Interviewer: The target is the Apea-like HEPN domain-containing protein from Pseudomonas, and the binder is a 71-residue minibinder.
Target sequence: MTQLSPLPAFPLSEAELEAAVGALIGRLVLLLSRFELNLDLCLGRLAGTGEAALLGPLVEQLTLKAKMDALRAMVARRCADDDACLREFNAWYGRMDRIRARRNAFIHGGWAFNYFSQEVSNLAPGLPGAITRKETRYSLPALEEEVATAEAAAREFGELRRRWGF
Starting binder sequence: GYTRELYLVLDEQTGEEYYTILALDDDGKIVLYVPLRRSPEEFADMSEEEVKERMIELYDEELEKYLEYLQ

This is the structural model for those sequences.
């Protein structure tokens, strides 16, 4: 496997680590925004052409999680007798749901940048209690892989729709 | 300016909890990060305020070493 581009000179400063994280979070936010728009269109089509205009205001009020749950219920009905569809859809749903949760942690949490380890830490809100946080540590390549995985899951949505007709 | 605040952090990769100090600027951004980790067991007999005071001492010592290292 050849490297697609050279990595920055090592080690990166804390400011450079911060900039890299910001760019990766930006990619994640944008891909999920596009996914949500596609999900809105999908839900409208599944509800039927005669009712799509009536459902728009309701769908707009849903969180991304609620929209994904609605999709799961509709697919379960449409593909009730198709085990392959349900298996592939539910596997994708699990991946996308984890990605949604990760995006929330990334945008609502703090970030710490460790020059000596070259790692970045996401410090997300924890359980109720004023001082708790949940930490996940990443190298920049690992964080980039998280975002690339999210991009792949978003592309898979379109492939599932084509394959299974929803 | 910044404030030094005590946090209890769950490391999701190991399952361990640890105390640390995060320095926060006026915008709430983490600045002057020092990867300080101490087990809550070290402080079992102490109030949260006592833990914070001790952890700030440790943070200030490590920050001084860190800043000297970067010169």
């Amino acid at each position: 496997m050849t490297q697609l581009s050279p990595l920055p000179a090592f080690p990166l400063s804390e400011a450079e680590l911060e900039a890299a994280v910001g760019a990766l979070i930006g990619r994640l936010v944008l891909l999920l925004s596009r996914f949500e728009l596609n999900l809105d269109l999908c839900l409208g089509r599944l509800a039927g052409t005669g009712e799509a205009a009536l459902l728009g205001p309701l769908v707009e009020q849903l969180t991304l999680k609620a929209k994904m749950d609605a999709l799961r219920a509709m697919v379960a009905r449409r593909c009730a007798d198709d085990d392959a569809c349900l298996r592939e859809f539910n596997a994708w749903y699990g991946r996308m749901d984890r990605i949604r949760a990760r995006r929330n942690a990334f945008i609502h949490g703090g970030w710490a940048f460790n020059y000596f380890s070259q790692e970045v830490s996401n410090l997300a809100p924890g359980l109720p209690g004023a001082i708790t946080r949940k930490e996940t540590r990443y190298s920049l390549p690992a964080l980039e892989e998280e975002v690339a995985t999210a991009e792949a899951a978003a592309r898979e949505f379109g492939e599932l729709r084509r394959r299974w007709g929803f | 300016g910044y404030t030094r605040e005590l946090y209890l952090v769950l490391d999701e990769q190991t399952g361990e909890e640890y105390y640390t100090i995060l320095a926060l600027d006026d915008d709430g951004k983490i600045v002057l990060y020092v990867p300080l980790r101490r087990s809550p067991e070290e402080f079992a007999d102490m109030s949260e305020e006592e833990v914070k005071e001790r952890m700030i001492e440790l943070y200030d010592e490590e920050l001084e070493k860190y800043l000297e290292y970067l010169q």
Everything here is computed, not measured: the structures are models, and each effect on binding is judged from how a structure prediction model rates the interface. Take the variant with L10E, P35V and Y69R. Claim: it is predicted to bind better than the working design. Agree or disagree?

Designer: In the first strand, Leu10 pairs backbone to backbone with the target's Arg133 and Glu135. Pro35, in a loop, grazes Asn114, and Tyr69, on the helix, packs against Phe116. I disagree; the prediction is far worse binding, so the start remains the working design. The model finds no reliable placement for the new residues. A charged glutamate replacing oily Leu10 is one suspect, but three mutations came together.

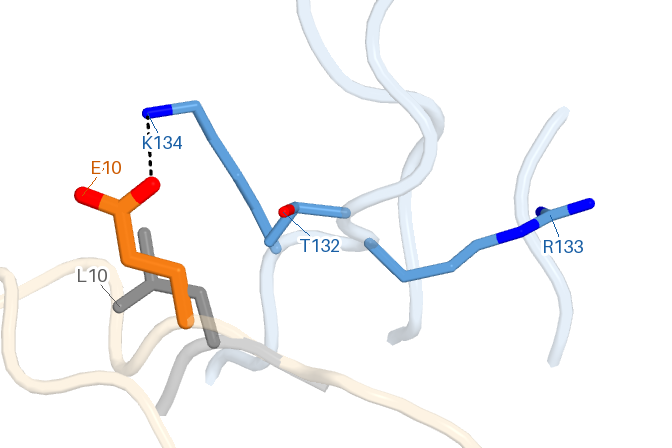
Close-up of L10E, with the old side chain in gray, the new one in orange and the target's Thr132, Arg133 and Lys134 in blue. Each close-up shows one of several predicted models, with close polar atoms joined by dashes; the text goes by what most predictions agree on, which may be fewer bonds.

Interviewer: Next, L6A, L10A and K29I. Is that variant predicted to be a weaker or a stronger partner?

Designer: Leu6 only brushes Ile131, Leu10 has the backbone pairing just described, and Lys29, in a loop, forms a salt bridge with the target's Glu18. Weaker, by a large margin in the prediction; the working design stands. Again the modelled interface is too uncertain to read. Isoleucine carries no charge, so it cannot replace the Lys29 salt bridge, which may be part of the cost.

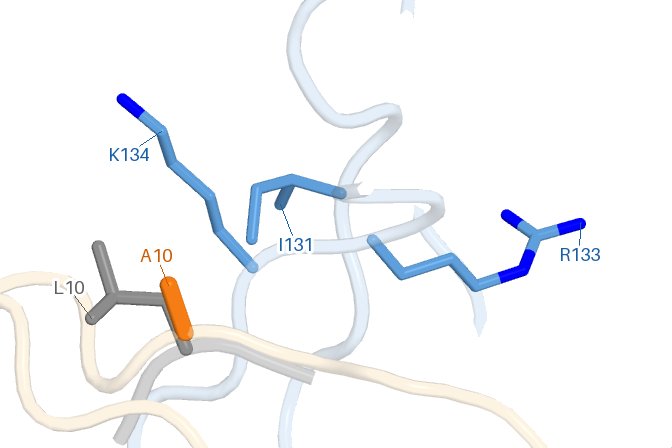
Close-up of L10A beside the target's Ile131, Arg133 and Lys134.

Interviewer: With L8W and Q13W, does predicted binding go down?

Designer: Leu8 pairs through its backbone with Ile131 and Arg133 and packs on Ile131 and Thr132. Gln13, in a loop, packs on Thr136 and Arg137 and hydrogen-bonds to Arg137's backbone and side chain. No, predicted binding stays about level, and the working design is kept. Trp8 retains only the Arg133 pairing. Trp13 adds packing on Tyr138 but loses the bond to Arg137's side chain. Gains and losses may roughly cancel.

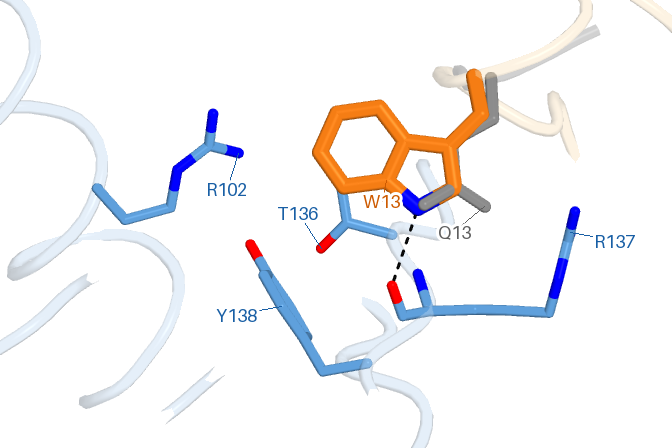
Close-up of Q13W near the target's Arg102, Thr136, Arg137 and Tyr138.

Interviewer: Now L6F, L10N and E12Q. Should this variant be expected to bind worse than the working design?

Designer: Leu6 and Leu10 are as before; Glu12, in the loop after the strand, packs on Lys134 and Glu135 and pairs with Glu135's backbone. Yes, worse is the prediction, so nothing carries forward. Yet Phe6 now packs on Ile131, and Asn10 and Gln12 keep their predecessors' contacts. Only Leu70, on the helix, loses its packing on Tyr115. One possible cost is the loss of Glu12's negative charge beside Lys134.

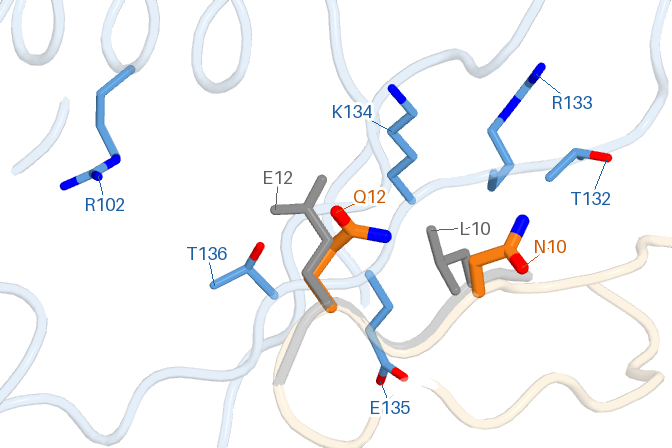
Close-up of E12Q and L10N, with the target's Arg102, Thr132, Arg133, Lys134, Glu135 and Thr136.

Interviewer: Y7F, Q13L and Y19M. Claim: this variant is predicted to be the better binder. Agree?

Designer: Tyr7 packs on Arg133, Gln13 holds Arg137 as described, and Tyr19, in the second strand, just reaches Ile131. I disagree; it is predicted to bind worse, and the working design stays. Phe7 still packs on Arg133, but Met19 has no lasting contact and Leu13 merely skims Arg137. Leucine's side chain cannot hydrogen-bond, which probably hurts at position 13.

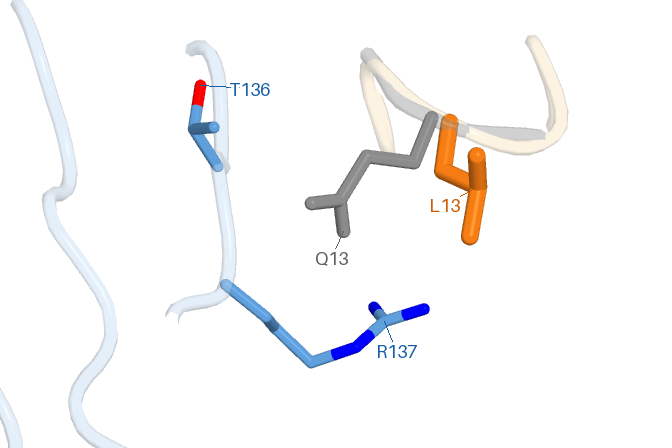
Close-up of Q13L beside the target's Thr136 and Arg137.

Interviewer: Y7R, L10Q and R37Q: a weaker or a stronger partner, by prediction?

Designer: Tyr7 packs on Arg133 and Leu10 pairs with the strand. Arg37, in a loop, forms a salt bridge with Glu135, though it also sits near the like-charged Arg137. Weaker, and by a lot in the prediction; the working design is unchanged. The model gives no dependable arrangement for the new side chains. Neutral glutamine cannot form Arg37's salt bridge, a likely contributor.

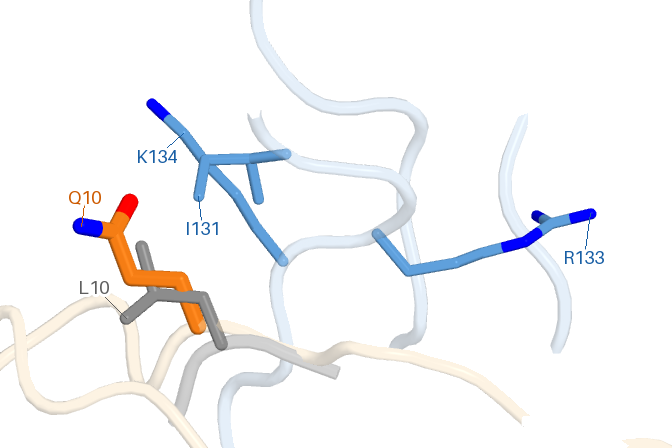
Close-up of L10Q near the target's Ile131, Arg133 and Lys134.

Interviewer: After L10I, Y33H and L70F, does predicted binding drop?

Designer: Leu10 has its backbone pairing, Tyr33, in a loop, packs on Ala112 and Asn114, and Leu70 packs on Tyr115. Yes, it drops, so the working design remains. The new residues look comfortable: Ile10 adds packing on Thr132, His33 adds Phe113, and Phe70 keeps Tyr115. The visible loss is at unmutated Gln13, which gives up both hydrogen bonds to Arg137. That may explain the result.

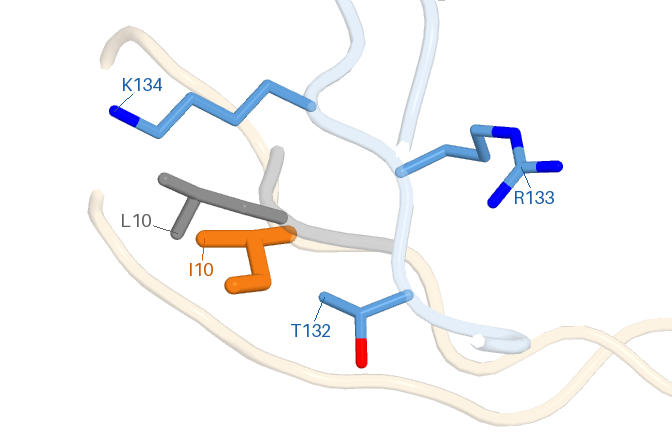
Close-up of L10I beside the target's Thr132, Arg133 and Lys134.

Interviewer: Q13D, D27E and Y69R. Would you expect this variant to bind worse than the working design?

Designer: Gln13 packs on and hydrogen-bonds to Arg137, Asp27 sits in a loop without steady target contact, and Tyr69 packs on Phe116. No, it is predicted to bind better, and all three mutations carry forward. Asp13 forms a salt bridge with Arg137, Arg69 still packs on Phe116, and Glu27 remains contact-free. Tyr66, on the helix, gains a hydrogen bond to Tyr115's backbone, while Tyr33 loses Asn114. Opposite charges at Asp13 and Arg137 are the plainest likely reason, though the mutations weren't separated.

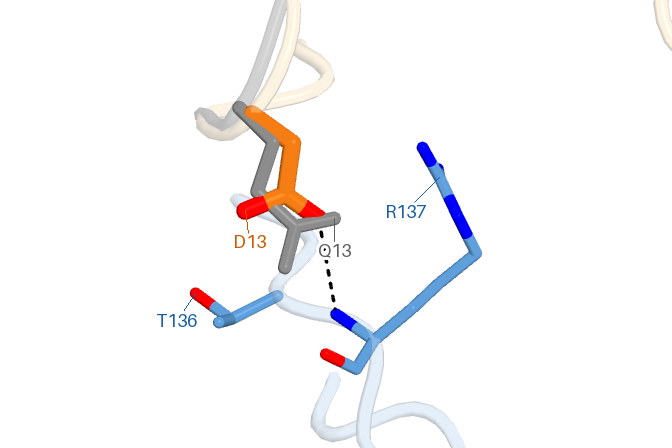
Close-up of Q13D facing the target's Thr136 and Arg137.

Interviewer: On that new working design, Y18Q and K29R. Claim: predicted binding improves. Agree or disagree?

Designer: Tyr18, in the second strand, hydrogen-bonds to Glu135, and Lys29 has its salt bridge with Glu18. I disagree; predicted binding is far worse, and the working design holds. There is no trustworthy pose to inspect. Glutamine can still hydrogen-bond and arginine is still positive, so simple chemistry doesn't account for so large a fall.

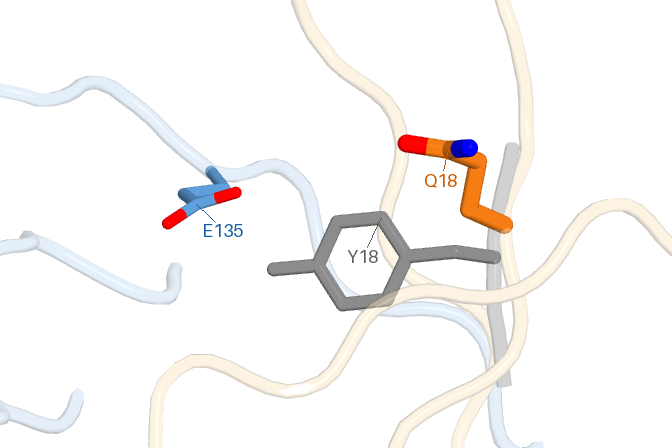
Close-up of Y18Q next to the target's Glu135.

Interviewer: E12Y with L70Y: predicted stronger or weaker?

Designer: Glu12 touches Lys134 and Glu135, and Leu70 now packs on both Tyr115 and Phe116. Weaker, according to the prediction, so neither mutation is kept. Tyr12 hydrogen-bonds to and packs on Lys134 and keeps the backbone pairing with Glu135. Tyr70 retains both aromatic neighbors, and Tyr33 regains Asn114. The contacts look healthy, so they don't explain the loss; giving up a negative charge near Lys134 may matter.

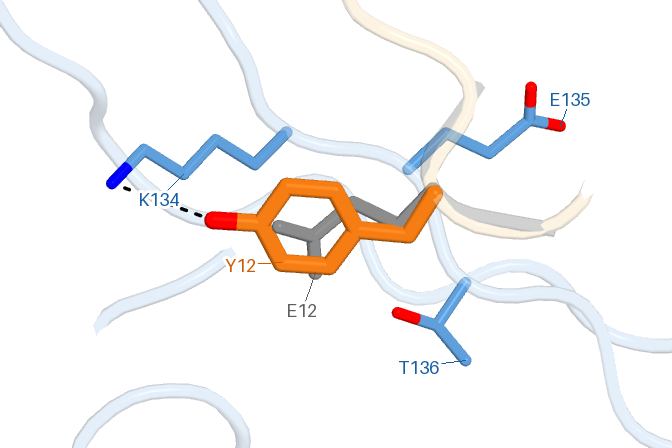
Close-up of E12Y with the target's Lys134, Glu135 and Thr136.

Interviewer: K29Y and R69Y. Does predicted binding to the target go down?

Designer: Lys29 bridges to Glu18, and Arg69 packs on Phe116. Yes, it goes down sharply in the prediction, and the working design stays. The new side chains have no well-defined position. R69Y merely restores the starting residue, so the more likely culprit is K29Y, which removes the positive charge facing Glu18.

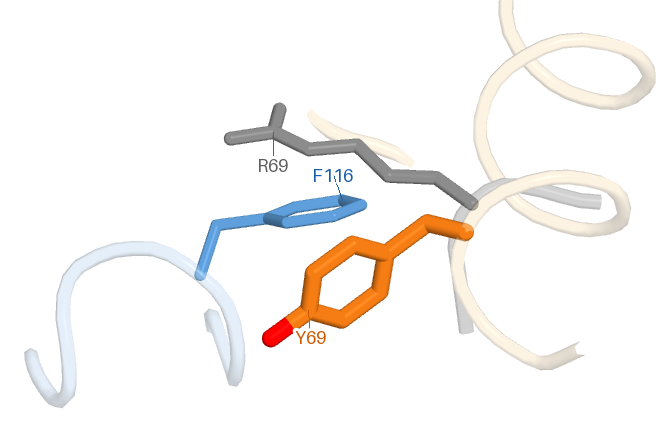
Close-up of R69Y beside the target's Phe116.

Interviewer: Y7H and E12D. Should we expect worse binding than the working design?

Designer: Tyr7 packs on Arg133; Glu12 packs on Lys134 and Glu135 and pairs with Glu135's backbone. No, better binding is predicted, and both mutations join the working design. His7 keeps Arg133 and adds a hydrogen bond to Thr132. Asp12 keeps the pairing but loses the packing. Nearby, Leu10 gains Lys134 and Ile30, in a loop, gains Leu123, while Leu8 loses its pairing with Arg133 and Val9 loses Leu123. The new His7 hydrogen bond is a plausible help, but the pair can't be split.

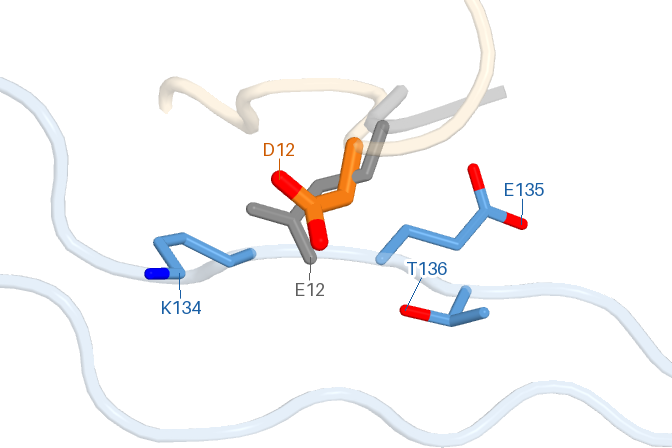
Close-up of E12D near the target's Lys134, Glu135 and Thr136.

Interviewer: L8W, Y66M and L70A. Claim: a better binder, by prediction. Agree?

Designer: Leu8 now packs on Ala130 and Ile131, with backbone hydrogen bonds to Thr132. Tyr66 hydrogen-bonds to Glu14 and to Tyr115's backbone and packs on Phe116; Leu70 packs on Tyr115 and Phe116. I disagree; worse binding is predicted, and the working design is retained. Trp8 keeps Leu8's contacts and adds a pairing with Arg133. Met66 keeps only Phe116, and Ala70 hardly reaches it. The helix's lost contacts are the likelier cause.

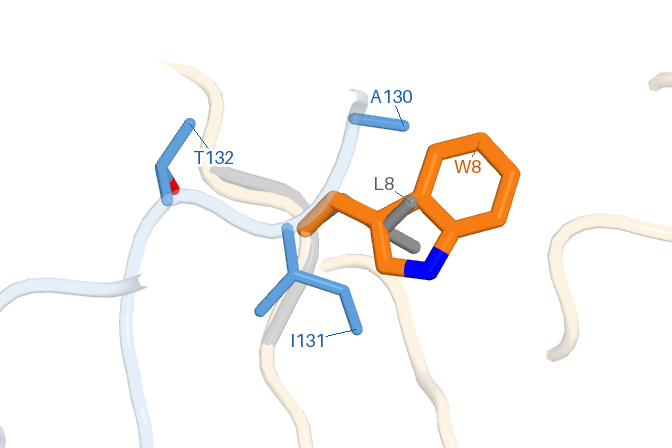
Close-up of L8W with the target's Ala130, Ile131 and Thr132.

Interviewer: R37K and R69L: a weaker or a stronger partner?

Designer: Arg37 bridges to Glu135 near Arg137, and Arg69 packs on Phe116. Apparently neither; the prediction is about equal, so the working design keeps both arginines. Lys37 preserves the salt bridge and the nearby like charge, and Leu69 still packs on Phe116. Keeping the positive charge at 37 probably explains much of the tolerance.

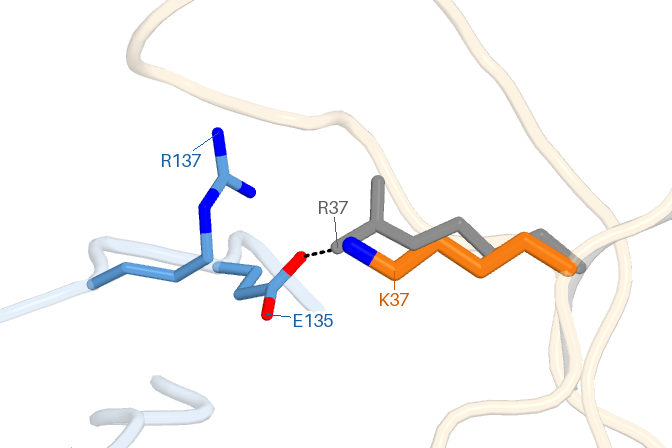
Close-up of R37K between the target's Glu135 and Arg137.

Interviewer: L10E again, now with L70W. Does predicted binding decline?

Designer: Leu10 packs on Ile131 and Lys134 as well as pairing with Arg133 and Glu135; Leu70 packs on Tyr115 and Phe116. Yes, it declines steeply in the prediction, and the working design stands. The model can't place either new residue convincingly. Charged glutamate is a poor replacement for an oily side chain against Ile131, though Trp70 may share the blame.

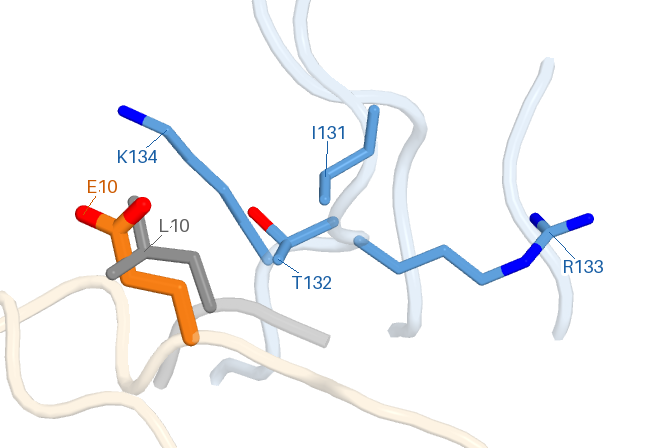
Close-up of L10E with the target's Ile131, Thr132, Arg133 and Lys134.

Interviewer: T3E, H7Y and Y18F. Is this variant expected to bind worse than the working design?

Designer: Thr3, early in the first strand, has no steady contact. His7 hydrogen-bonds to Thr132 and packs on Arg133, and Tyr18 hydrogen-bonds to Glu135. Yes, worse is the prediction, so the working design is unchanged. Glu3 still touches nothing. Tyr7 packs on Ile131 and Arg133 but loses the Thr132 bond, and Phe18 barely meets Glu135. Asp13 also loses its hydrogen bond to Arg137's backbone. Fewer polar contacts are the likely reason, despite some new packing elsewhere.

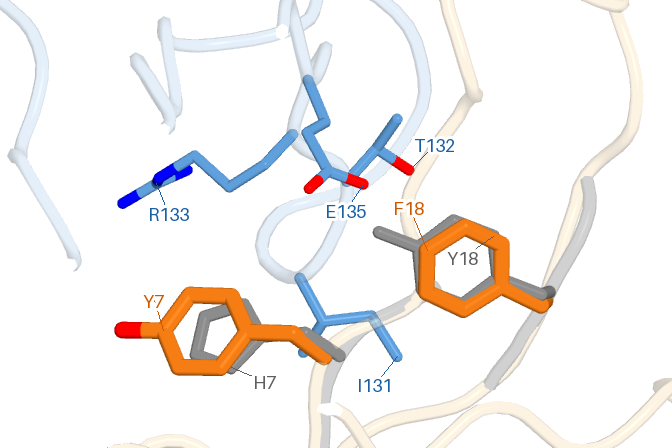
Close-up of H7Y and Y18F with the target's Ile131, Thr132, Arg133 and Glu135.

Interviewer: L10Q, D12F and R69H. Claim: predicted to beat the working design. Agree or disagree?

Designer: Leu10 packs on Ile131 and Lys134 and pairs with the strand, Asp12 pairs with Glu135, and Arg69 packs on Phe116. I disagree; it is predicted to be far worse, and the working design remains. Gln10 keeps the pairing and Lys134 but drops Ile131. Phe12 finds Arg102, Ala105 and Lys134, while His69 leaves Phe116 and grazes the target's Leu7. Asp13 gains a salt bridge with Arg102, but Asp11, at the strand's end, loses its own with Arg137, a probable cost.

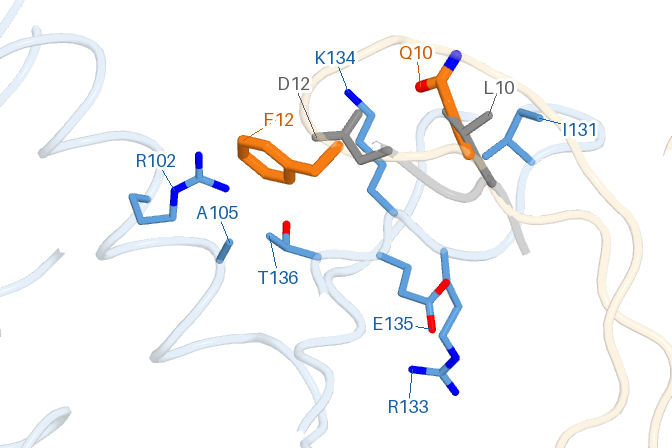
Close-up of L10Q and D12F among the target's Arg102, Ala105, Ile131, Arg133, Lys134, Glu135 and Thr136.

Interviewer: L8E and L70F: stronger or weaker, by prediction?

Designer: Leu8 packs on Ala130 and Ile131 with backbone bonds to Thr132, and Leu70 packs on Tyr115 and Phe116. Weaker, with a large predicted drop; the working design stays. The modelled contacts are too unsure to interpret. A charged glutamate against nonpolar Ala130 and Ile131 is a reasonable suspect.

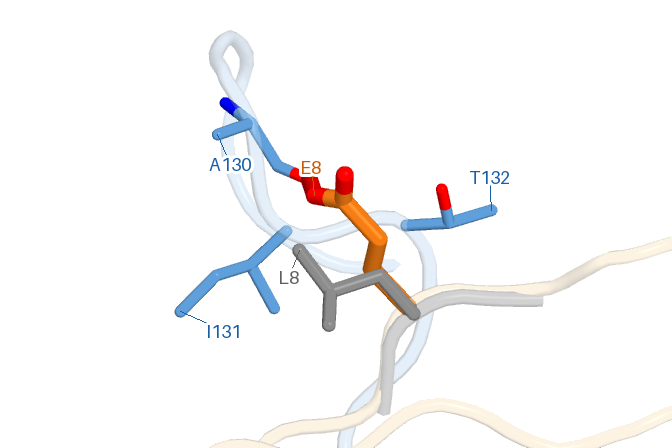
Close-up of L8E beside the target's Ala130, Ile131 and Thr132.

Interviewer: H7Q and D11H. Does predicted binding go down?

Designer: His7 bonds to Thr132 and packs on Arg133, and Asp11 has a salt bridge with Arg137, though it lies near like-charged Glu135. Yes, far down in the prediction, and neither mutation is kept. Gln7 packs on Thr132 and hydrogen-bonds to Arg133; His11 only packs on Arg137. Asp13 also loses its salt bridge and hydrogen bond there. Losing both acidic contacts with Arg137 probably hurts.

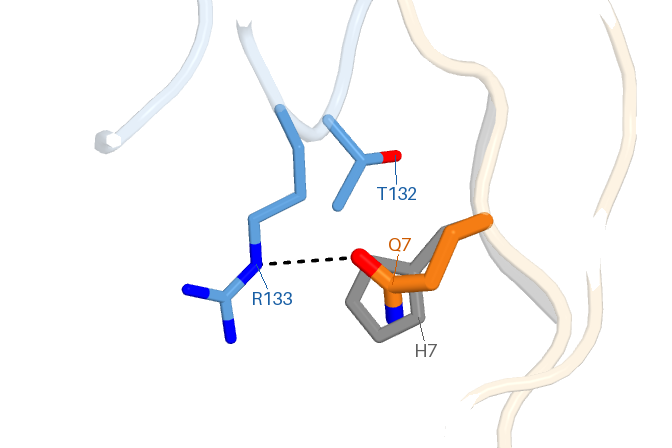
Close-up of H7Q next to the target's Thr132 and Arg133.

Interviewer: So which design comes out best overall?

Designer: The one carrying Y7H, E12D, Q13D, D27E and Y69R, predicted to bind better than the start.
Final binder sequence: GYTRELHLVLDDDTGEEYYTILALDDEGKIVLYVPLRRSPEEFADMSEEEVKERMIELYDEELEKYLERLQ

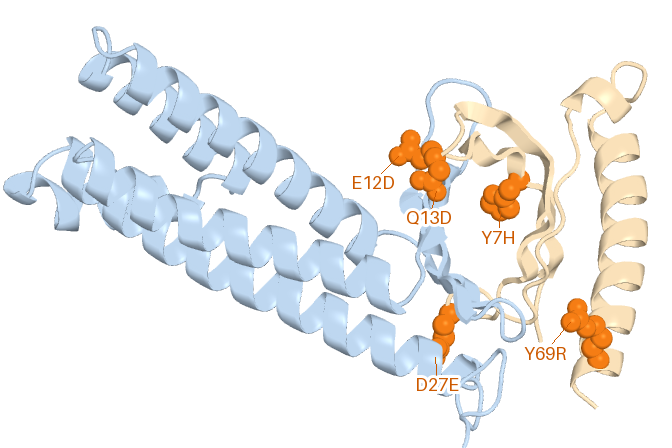
The whole final complex, with the target in pale blue, the binder in pale orange and the side chains that differ from the start as orange spheres.

Interviewer: What does this target want from a binder?

Designer: The predictions favor a first strand that pairs with target residues 131 to 135. Keep leucine at 10: every replacement tried there scores worse, though always alongside other mutations. Position 8 also suits an oily residue; tryptophan gives mixed results, and the glutamate variant falls badly. At 7, histidine appears in the best design, while variants with Phe, Arg, Tyr or Gln there do worse than the designs they were tested against.

Interviewer: And the charged and helical positions?

Designer: Favor acids at 11 and 13 to meet Arg137, and aspartate at 12, beside Lys134. Keep lysine at 29, facing Glu18; even the variant with arginine there drops sharply. Position 37 wants a positive charge, and lysine seems to serve as well as arginine. Tyrosine at 18 and 66 supplies hydrogen bonds worth keeping. On the helix, leucine at 70 suits the patch formed by Tyr115 and Phe116, while 69 is more forgiving, provided it still packs on Phe116.

Interviewer: What should be avoided?

Designer: Avoid glutamate at 8 or 10, loss of charge at 29 or 37, and trading the acids near Arg137 for neutral or oily groups. Most mutations were tested in company, so these are leanings from predictions, not proven rules.